Scientist: The target is a gamma-glutamylcyclotransferase family protein from Cytophagales: MSEYLFTYGTLMKGFDNPFARILQDASEYAGDGHFPGLLYLVSWYPGAVYLEQNPSKVYGEIYKLSEQKELLKQLDEYEDVFEDEKESLYLRKVVPVTRTDGKIIHCWAYLYNQQVHDLPVIPEGDFKKISL

The starting design is an 81-residue minibinder: SFEEKRRNLRRSVVRERLKALSFLGRFKAQLIEELDPGEGERVAEIVAAQARKDMAAFLAEVAEKLRKVDEAEERERRERQ

The two are predicted to dock like this:
Amino acid sequence: MSEYLFTYGTLMKGFDNPFARILQDASEYAGDGHFPGLLYLVSWYPGAVYLEQNPSKVYGEIYKLSEQKELLKQLDEYEDVFEDEKESLYLRKVVPVTRTDGKIIHCWAYLYNQQVHDLPVIPEGDFKKISL
Amino acid sequence: SFEEKRRNLRRSVVRERLKALSFLGRFKAQLIEELDPGEGERVAEIVAAQARKDMAAFLAEVAEKLRKVDEAEERERRERQ
């Protein structure tokens, strides 16, 4: 069970909402990182899929969690993680994240769980770098 | 259960609003910092107007799903007699 969360969306620094604030209060920033995959623009928030050998990367932030059971329960609410996995907007999975210093950290990540075939890909793989 | 389905639908509205507000706040701050303030505010208002249209469409979809839950519960109640 990992002590780390990788976030690539509205839970990152610079986004103001109650759940991003809960994360900041119950964790310590542990660096930037990426995992292999594709980042989709779902609406005004992104959704990533993990693709082990994909040349594209999903970029984001790594946080070391203080009270991971309670925190992850609250973040699951924000990410619409339900008991019925088919209805869940995201699923929480452990993925290998490469930190900018090259170290691999196995992190929890919220992976998009709905259809992506009609969604645009964010080619940079980095939600903070979207210029609208 | 039908109540759980309703609760999940209501949670998705809260989630969608929180994510939209977080994105729009971040976007507006970025535009004001990077562009002339008047130009940045004008562009931000165009984006906000589109976001309001998208939210209205989402809310209509949720309302329809809630009606379907009500219809399914009523059908099941009648079938128990």

How does it sit?

Colleague: Its first helix does most of the touching. Binder Arg15 and Lys19 form salt bridges with target Asp80 and Glu79, while Phe23 lies against target Trp44, Phe127 and Leu132. The second helix also covers that tryptophan. Every structure here, and every gain, loss or tie, is computed rather than measured.

Scientist: Call the best design so far the parent, and take residues as the binder's unless we say target. Is the mutant with Ala20 to Met and Gln30 to Phe worse at binding?

Colleague: No, it is predicted to be about equivalent, and the parent stays. Ala20 touches target Trp44, and Gln30 grazes target Ile130. Neither replacement can be placed reliably, so the tie is unexplained.

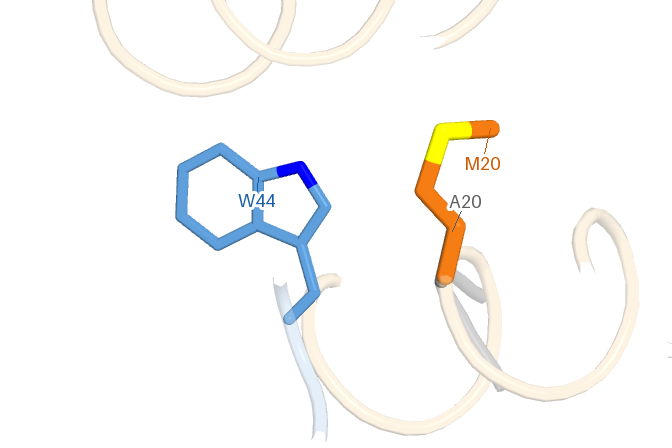
Ala20 to Met beside target Trp44, with the old side chain gray, the new one orange and target residues blue. The close-ups each come from a single predicted structure, whose polar contacts are dashed; a bond that most other predictions lack is treated as absent in the text.

Scientist: Is Asn8 to Val beneficial, detrimental or neutral?

Colleague: Detrimental, by prediction. Asn8, early in the first helix, rests against target Phe82. The mutant's pose is uncertain, so its contacts offer no reason.

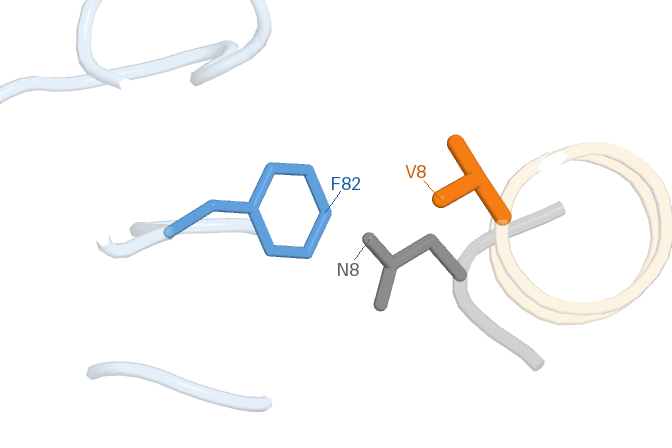
Asn8 to Val beside target Phe82.

Scientist: Is the binder improved by pairing Asn8 to Val with Phe23 to Tyr?

Colleague: It appears not; predicted binding worsens. Tyrosine adds a hydroxyl where Phe23 meets hydrophobic target residues, but there is no dependable pose, and Val8 alone could account for the loss.

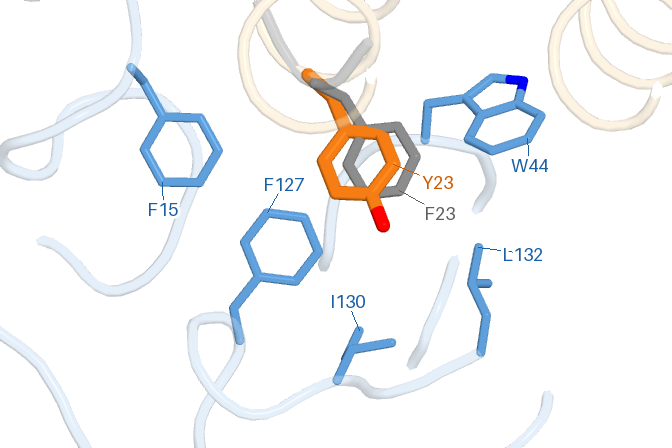
Phe23 to Tyr among target Trp44, Phe127 and Leu132.

Scientist: Would Arg26 to Trp hurt how the binder sticks?

Colleague: No, it is predicted to help greatly, and this mutant becomes the parent. Arginine touches target Phe15; tryptophan also reaches target Gly14 and Lys128, and nearby Phe23 picks up target Ile130. The broad ring probably covers these target loops better than a flexible, charged chain.

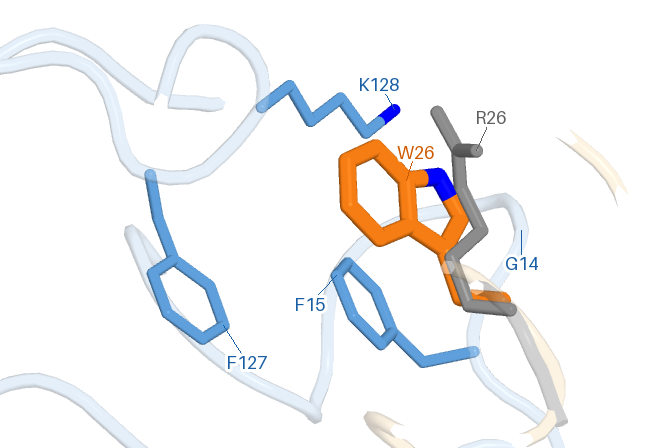
Arg26 to Trp with target Gly14, Phe15 and Lys128.

Scientist: Following Phe27 to Tyr and Gln50 to Glu, how does the binder compare with the parent?

Colleague: It is predicted to bind far worse. In the parent, Phe27 meets target Leu132, and Gln50, on the second helix, meets target Trp44. With two substitutions and no trustworthy pose, neither can be singled out.

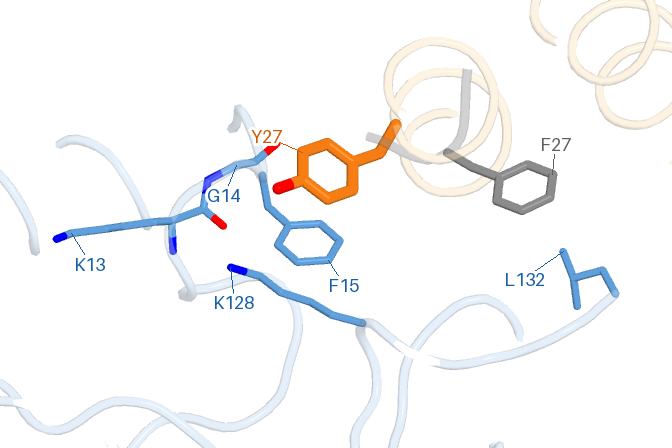
Phe27 to Tyr, overlaid on the parent's pose, near target Phe15, Lys128 and Leu132.

Scientist: Is the mutant with Asn8 to Val and Ser22 to Tyr worse than the parent?

Colleague: Yes, far worse in the prediction. Little Ser22 sits against target Thr10 and hydrogen-bonds to target Asn17. Val8 alone costs the starting design less, so tyrosine may crowd this spot, though its placement is unresolved.

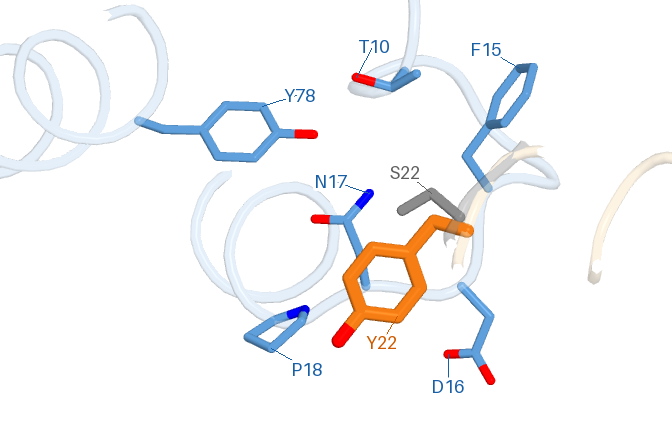
Ser22 to Tyr near target Thr10, Asp16 and Asn17.

Scientist: Choose a label for Ala51 to Tyr: beneficial, detrimental or neutral.

Colleague: Detrimental, as modelled. Both side chains touch target Trp44 from the second helix. Leu24 gains contact with that tryptophan, while Ser22 loses target Thr10. The rigid ring may shift the fit, but the contacts give no clear cause.

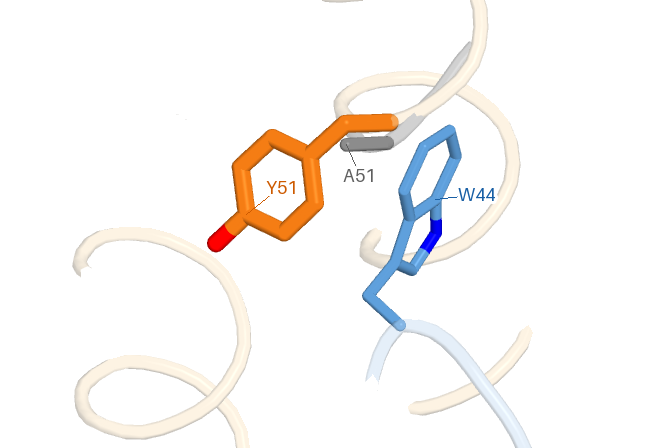
Ala51 to Tyr beside target Trp44.

Scientist: Does Lys19 to Leu improve the binder?

Colleague: It appears not; computed binding falls sharply. Leucine keeps the packing against target Tyr45 and Tyr78 and adds target Thr10, but loses the salt bridge to target Glu79. That suggests lysine's charged tip matters beyond its hydrocarbon stem.

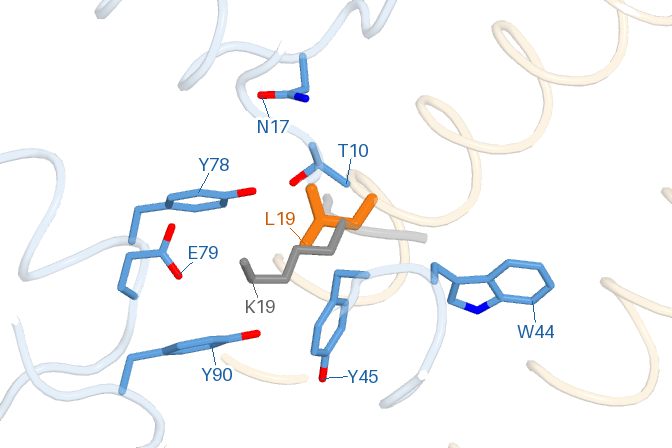
Lys19 to Leu among target Tyr45, Tyr78 and Glu79.

Scientist: Would Lys19 to Arg hurt?

Colleague: Yes, it's predicted to hurt. Arginine retains both target tyrosines and hydrogen-bonds to the backbone of target Tyr78, but its salt bridge goes to target Asp80 instead of Glu79. Positive charge alone seems insufficient; reach and shape probably count too.

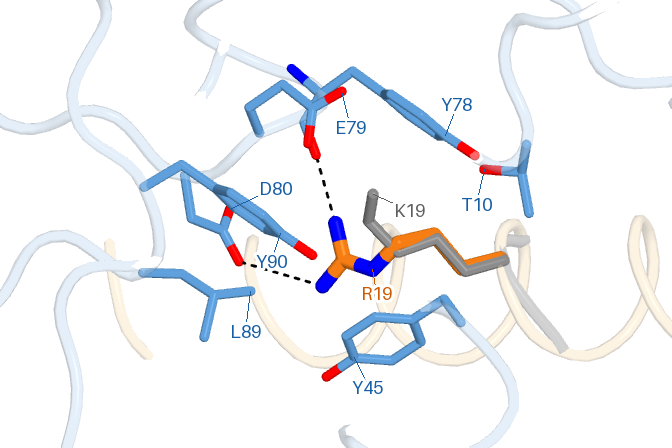
Lys19 to Arg with target Tyr78, Glu79 and Asp80.

Scientist: After Asn8 to Arg and Glu16 to Arg, how does binding compare?

Colleague: It is expected to be worse than the parent's. Position 8 still touches target Phe82. Arg16 lies against target Tyr45 and Leu89 but lacks glutamate's hydrogen bonds to target Ser43 and Tyr45. That could contribute, although neither substitution is isolated.

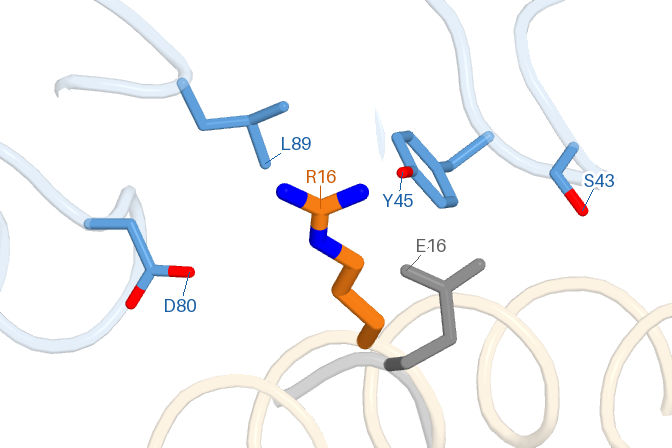
Glu16 to Arg near target Ser43, Tyr45 and Leu89.

Scientist: Is the mutant with Arg15 to Met and Phe23 to Arg a worse binder?

Colleague: Yes, predicted to be much worse, with no reliable pose. The parent's Arg15 pairs with target Glu77 and Asp80, and Phe23 fills the hydrophobic patch beside target Trp44. Either removing those salt bridges or burying a charge in that patch might be responsible.

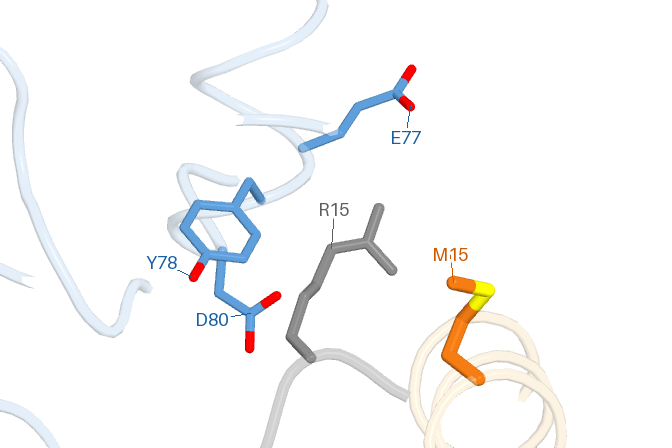
Arg15 to Met, overlaid on the parent's pose, near target Glu77, Tyr78 and Asp80.

Scientist: Which label fits Glu16 to Ile with Trp26 to Gln: beneficial, detrimental or neutral?

Colleague: Strongly detrimental, by prediction. Ile16 lies against target Trp44 and Tyr45 but gives up glutamate's side-chain hydrogen bonds. Gln26 keeps target Phe15 while losing target Gly14 and Lys128. Given tryptophan's earlier effect, its removal plausibly contributes.

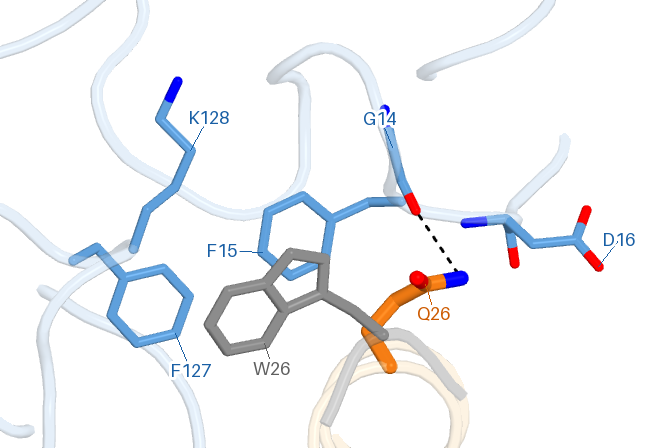
Trp26 to Gln with target Gly14, Phe15 and Lys128.

Scientist: Is the binder improved by Phe27 to Tyr with Asp36 to Gly?

Colleague: It appears so; predicted binding improves, and this becomes the parent. Tyr27 preserves the contact with target Leu132 and adds a hydrogen bond to its backbone. Position 36, in a loop, makes no lasting target contact either way. The new bond may help, but glycine could also matter. The earlier loss with Tyr27 now casts suspicion on its partner, Glu50.

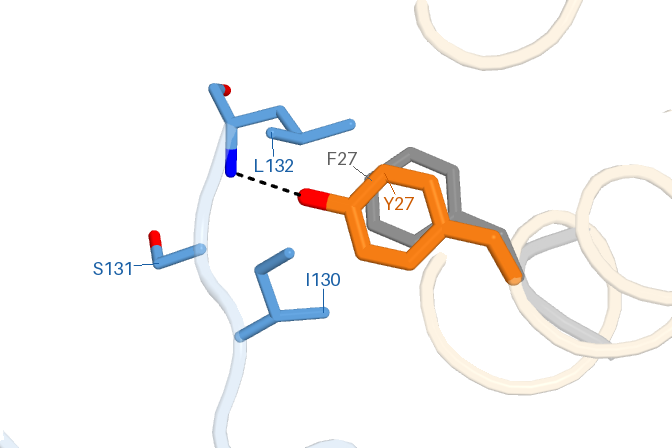
Phe27 to Tyr beside target Ile130, Ser131 and Leu132.

Scientist: Would Phe23 to Leu with Asp54 to Asn hurt?

Colleague: Yes, it's predicted to hurt badly. Leu23 touches the same hydrophobic target residues, though perhaps less snugly than a flat ring. Asn54 stays against target Trp44 but loses aspartate's hydrogen bond to it. Either change could matter.

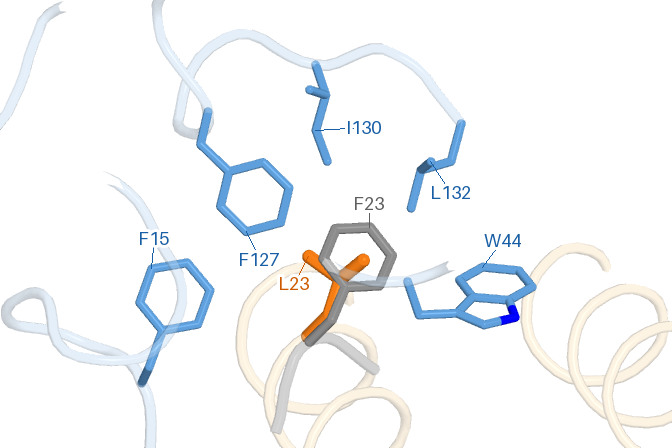
Phe23 to Leu among target Trp44, Phe127, Ile130 and Leu132.

Scientist: Following Arg11 to Asn and Gln50 to Met, how does the binder compare?

Colleague: It is predicted to bind comparably, so the parent stays. Arg11 contacts target Glu77 and Phe82, whereas Asn11 only brushes target Asp80. Methionine maintains glutamine's contact with target Trp44. Arg11 looks dispensable, unless the two effects cancel.

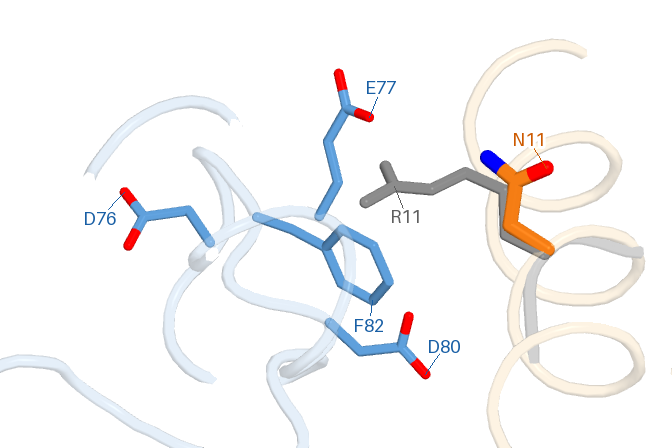
Arg11 to Asn near target Glu77, Asp80 and Phe82.

Scientist: Is the mutant with Arg15 to Leu and Lys19 to Phe worse than the parent?

Colleague: Yes, far worse as computed. Leu15 loses arginine's hydrogen bond to the backbone of target Glu77 and scarcely reaches target Tyr78. Binder Phe19 keeps both target tyrosines but cannot pair with target Glu79, echoing the result with leucine there.

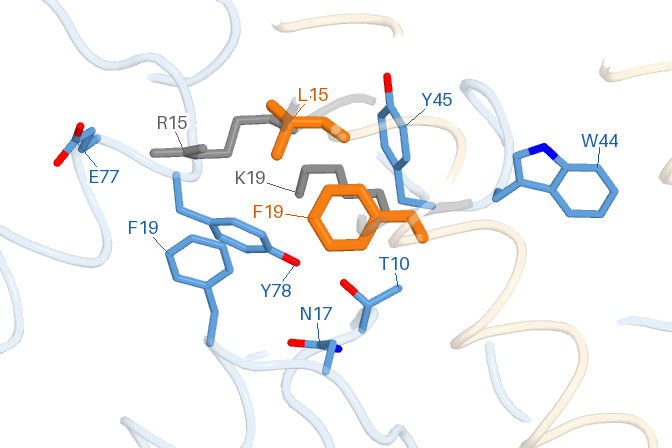
Lys19 to Phe and Arg15 to Leu with target Tyr45, Glu77 and Tyr78.

Scientist: Is Ala51 to Leu beneficial, detrimental or neutral?

Colleague: Neutral in the prediction, and it isn't kept. Leucine touches target Trp44 just as alanine does. This spot seems to accommodate it more easily than tyrosine, without rewarding the added size.

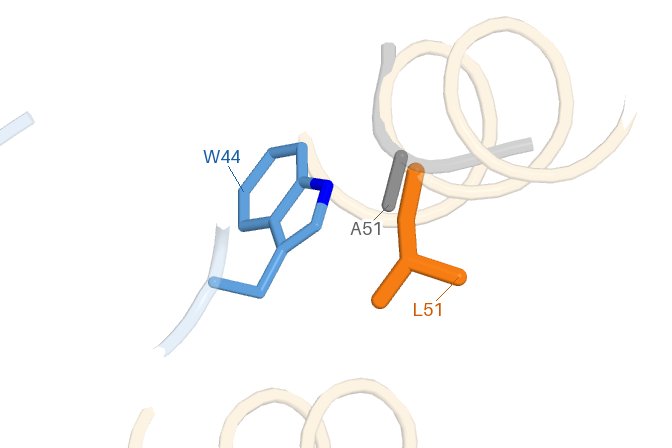
Ala51 to Leu beside target Trp44.

Scientist: Do Arg15 to Met and Met55 to Phe improve the binder?

Colleague: It appears so; predicted binding is better, and both are kept. Met15 gives up the hydrogen bond to target Glu77 and contact with target Asp80, but nestles against target Phe19, Glu77 and Tyr78. Ser12 now hydrogen-bonds to target Asp80. Flexible methionine may suit those aromatic rings. Position 55 has no persistent target contact before or after, though an indirect contribution is possible.

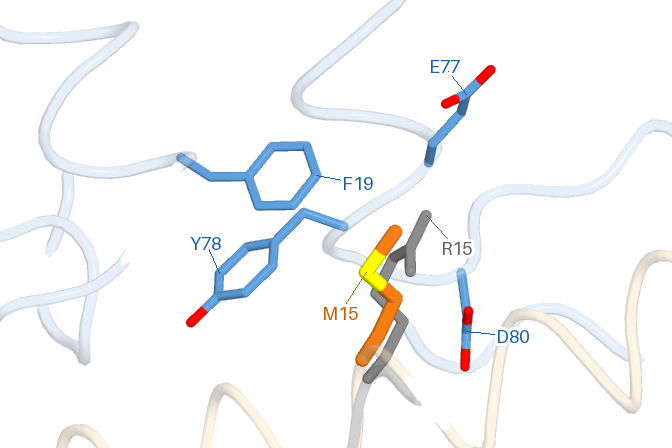
Arg15 to Met with target Phe19, Glu77, Tyr78 and Asp80.

Scientist: Which design ranks highest overall?

Colleague: The one carrying Arg15 to Met, Arg26 to Trp, Phe27 to Tyr, Asp36 to Gly and Met55 to Phe. It has a confidently modelled interface and is predicted to bind far better than the start: SFEEKRRNLRRSVVMERLKALSFLGWYKAQLIEELGPGEGERVAEIVAAQARKDFAAFLAEVAEKLRKVDEAEERERRERQ

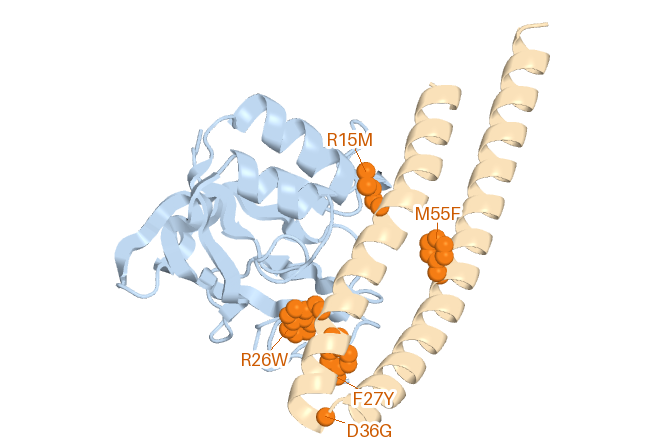
The whole final complex, with the target pale blue, the binder pale orange and side chains that differ from the start as orange spheres.

Scientist: What does this target want from a binder?

Colleague: The predictions favor an aromatic cluster on the first helix. Trp26, against target Gly14, Phe15 and Lys128, has the clearest support. Phe23 fills the patch beside target Trp44, and Tyr27 reaches the backbone of target Leu132, though their evidence comes from paired substitutions.

They also favor lysine at 19 against target Tyr45 and Tyr78, even though its salt bridge is absent from the final model. Methionine appears to suit 15. Hydrogen-bonding Glu16, Ser22 and Asp54 look worth keeping, as does alanine or leucine at 51.

Single substitutions argue against valine at 8, leucine or arginine at 19, and tyrosine at 51. Paired ones warn, less firmly, against bulk at 22, arginine or leucine at 23, glutamine at 26, and a negative charge at 50.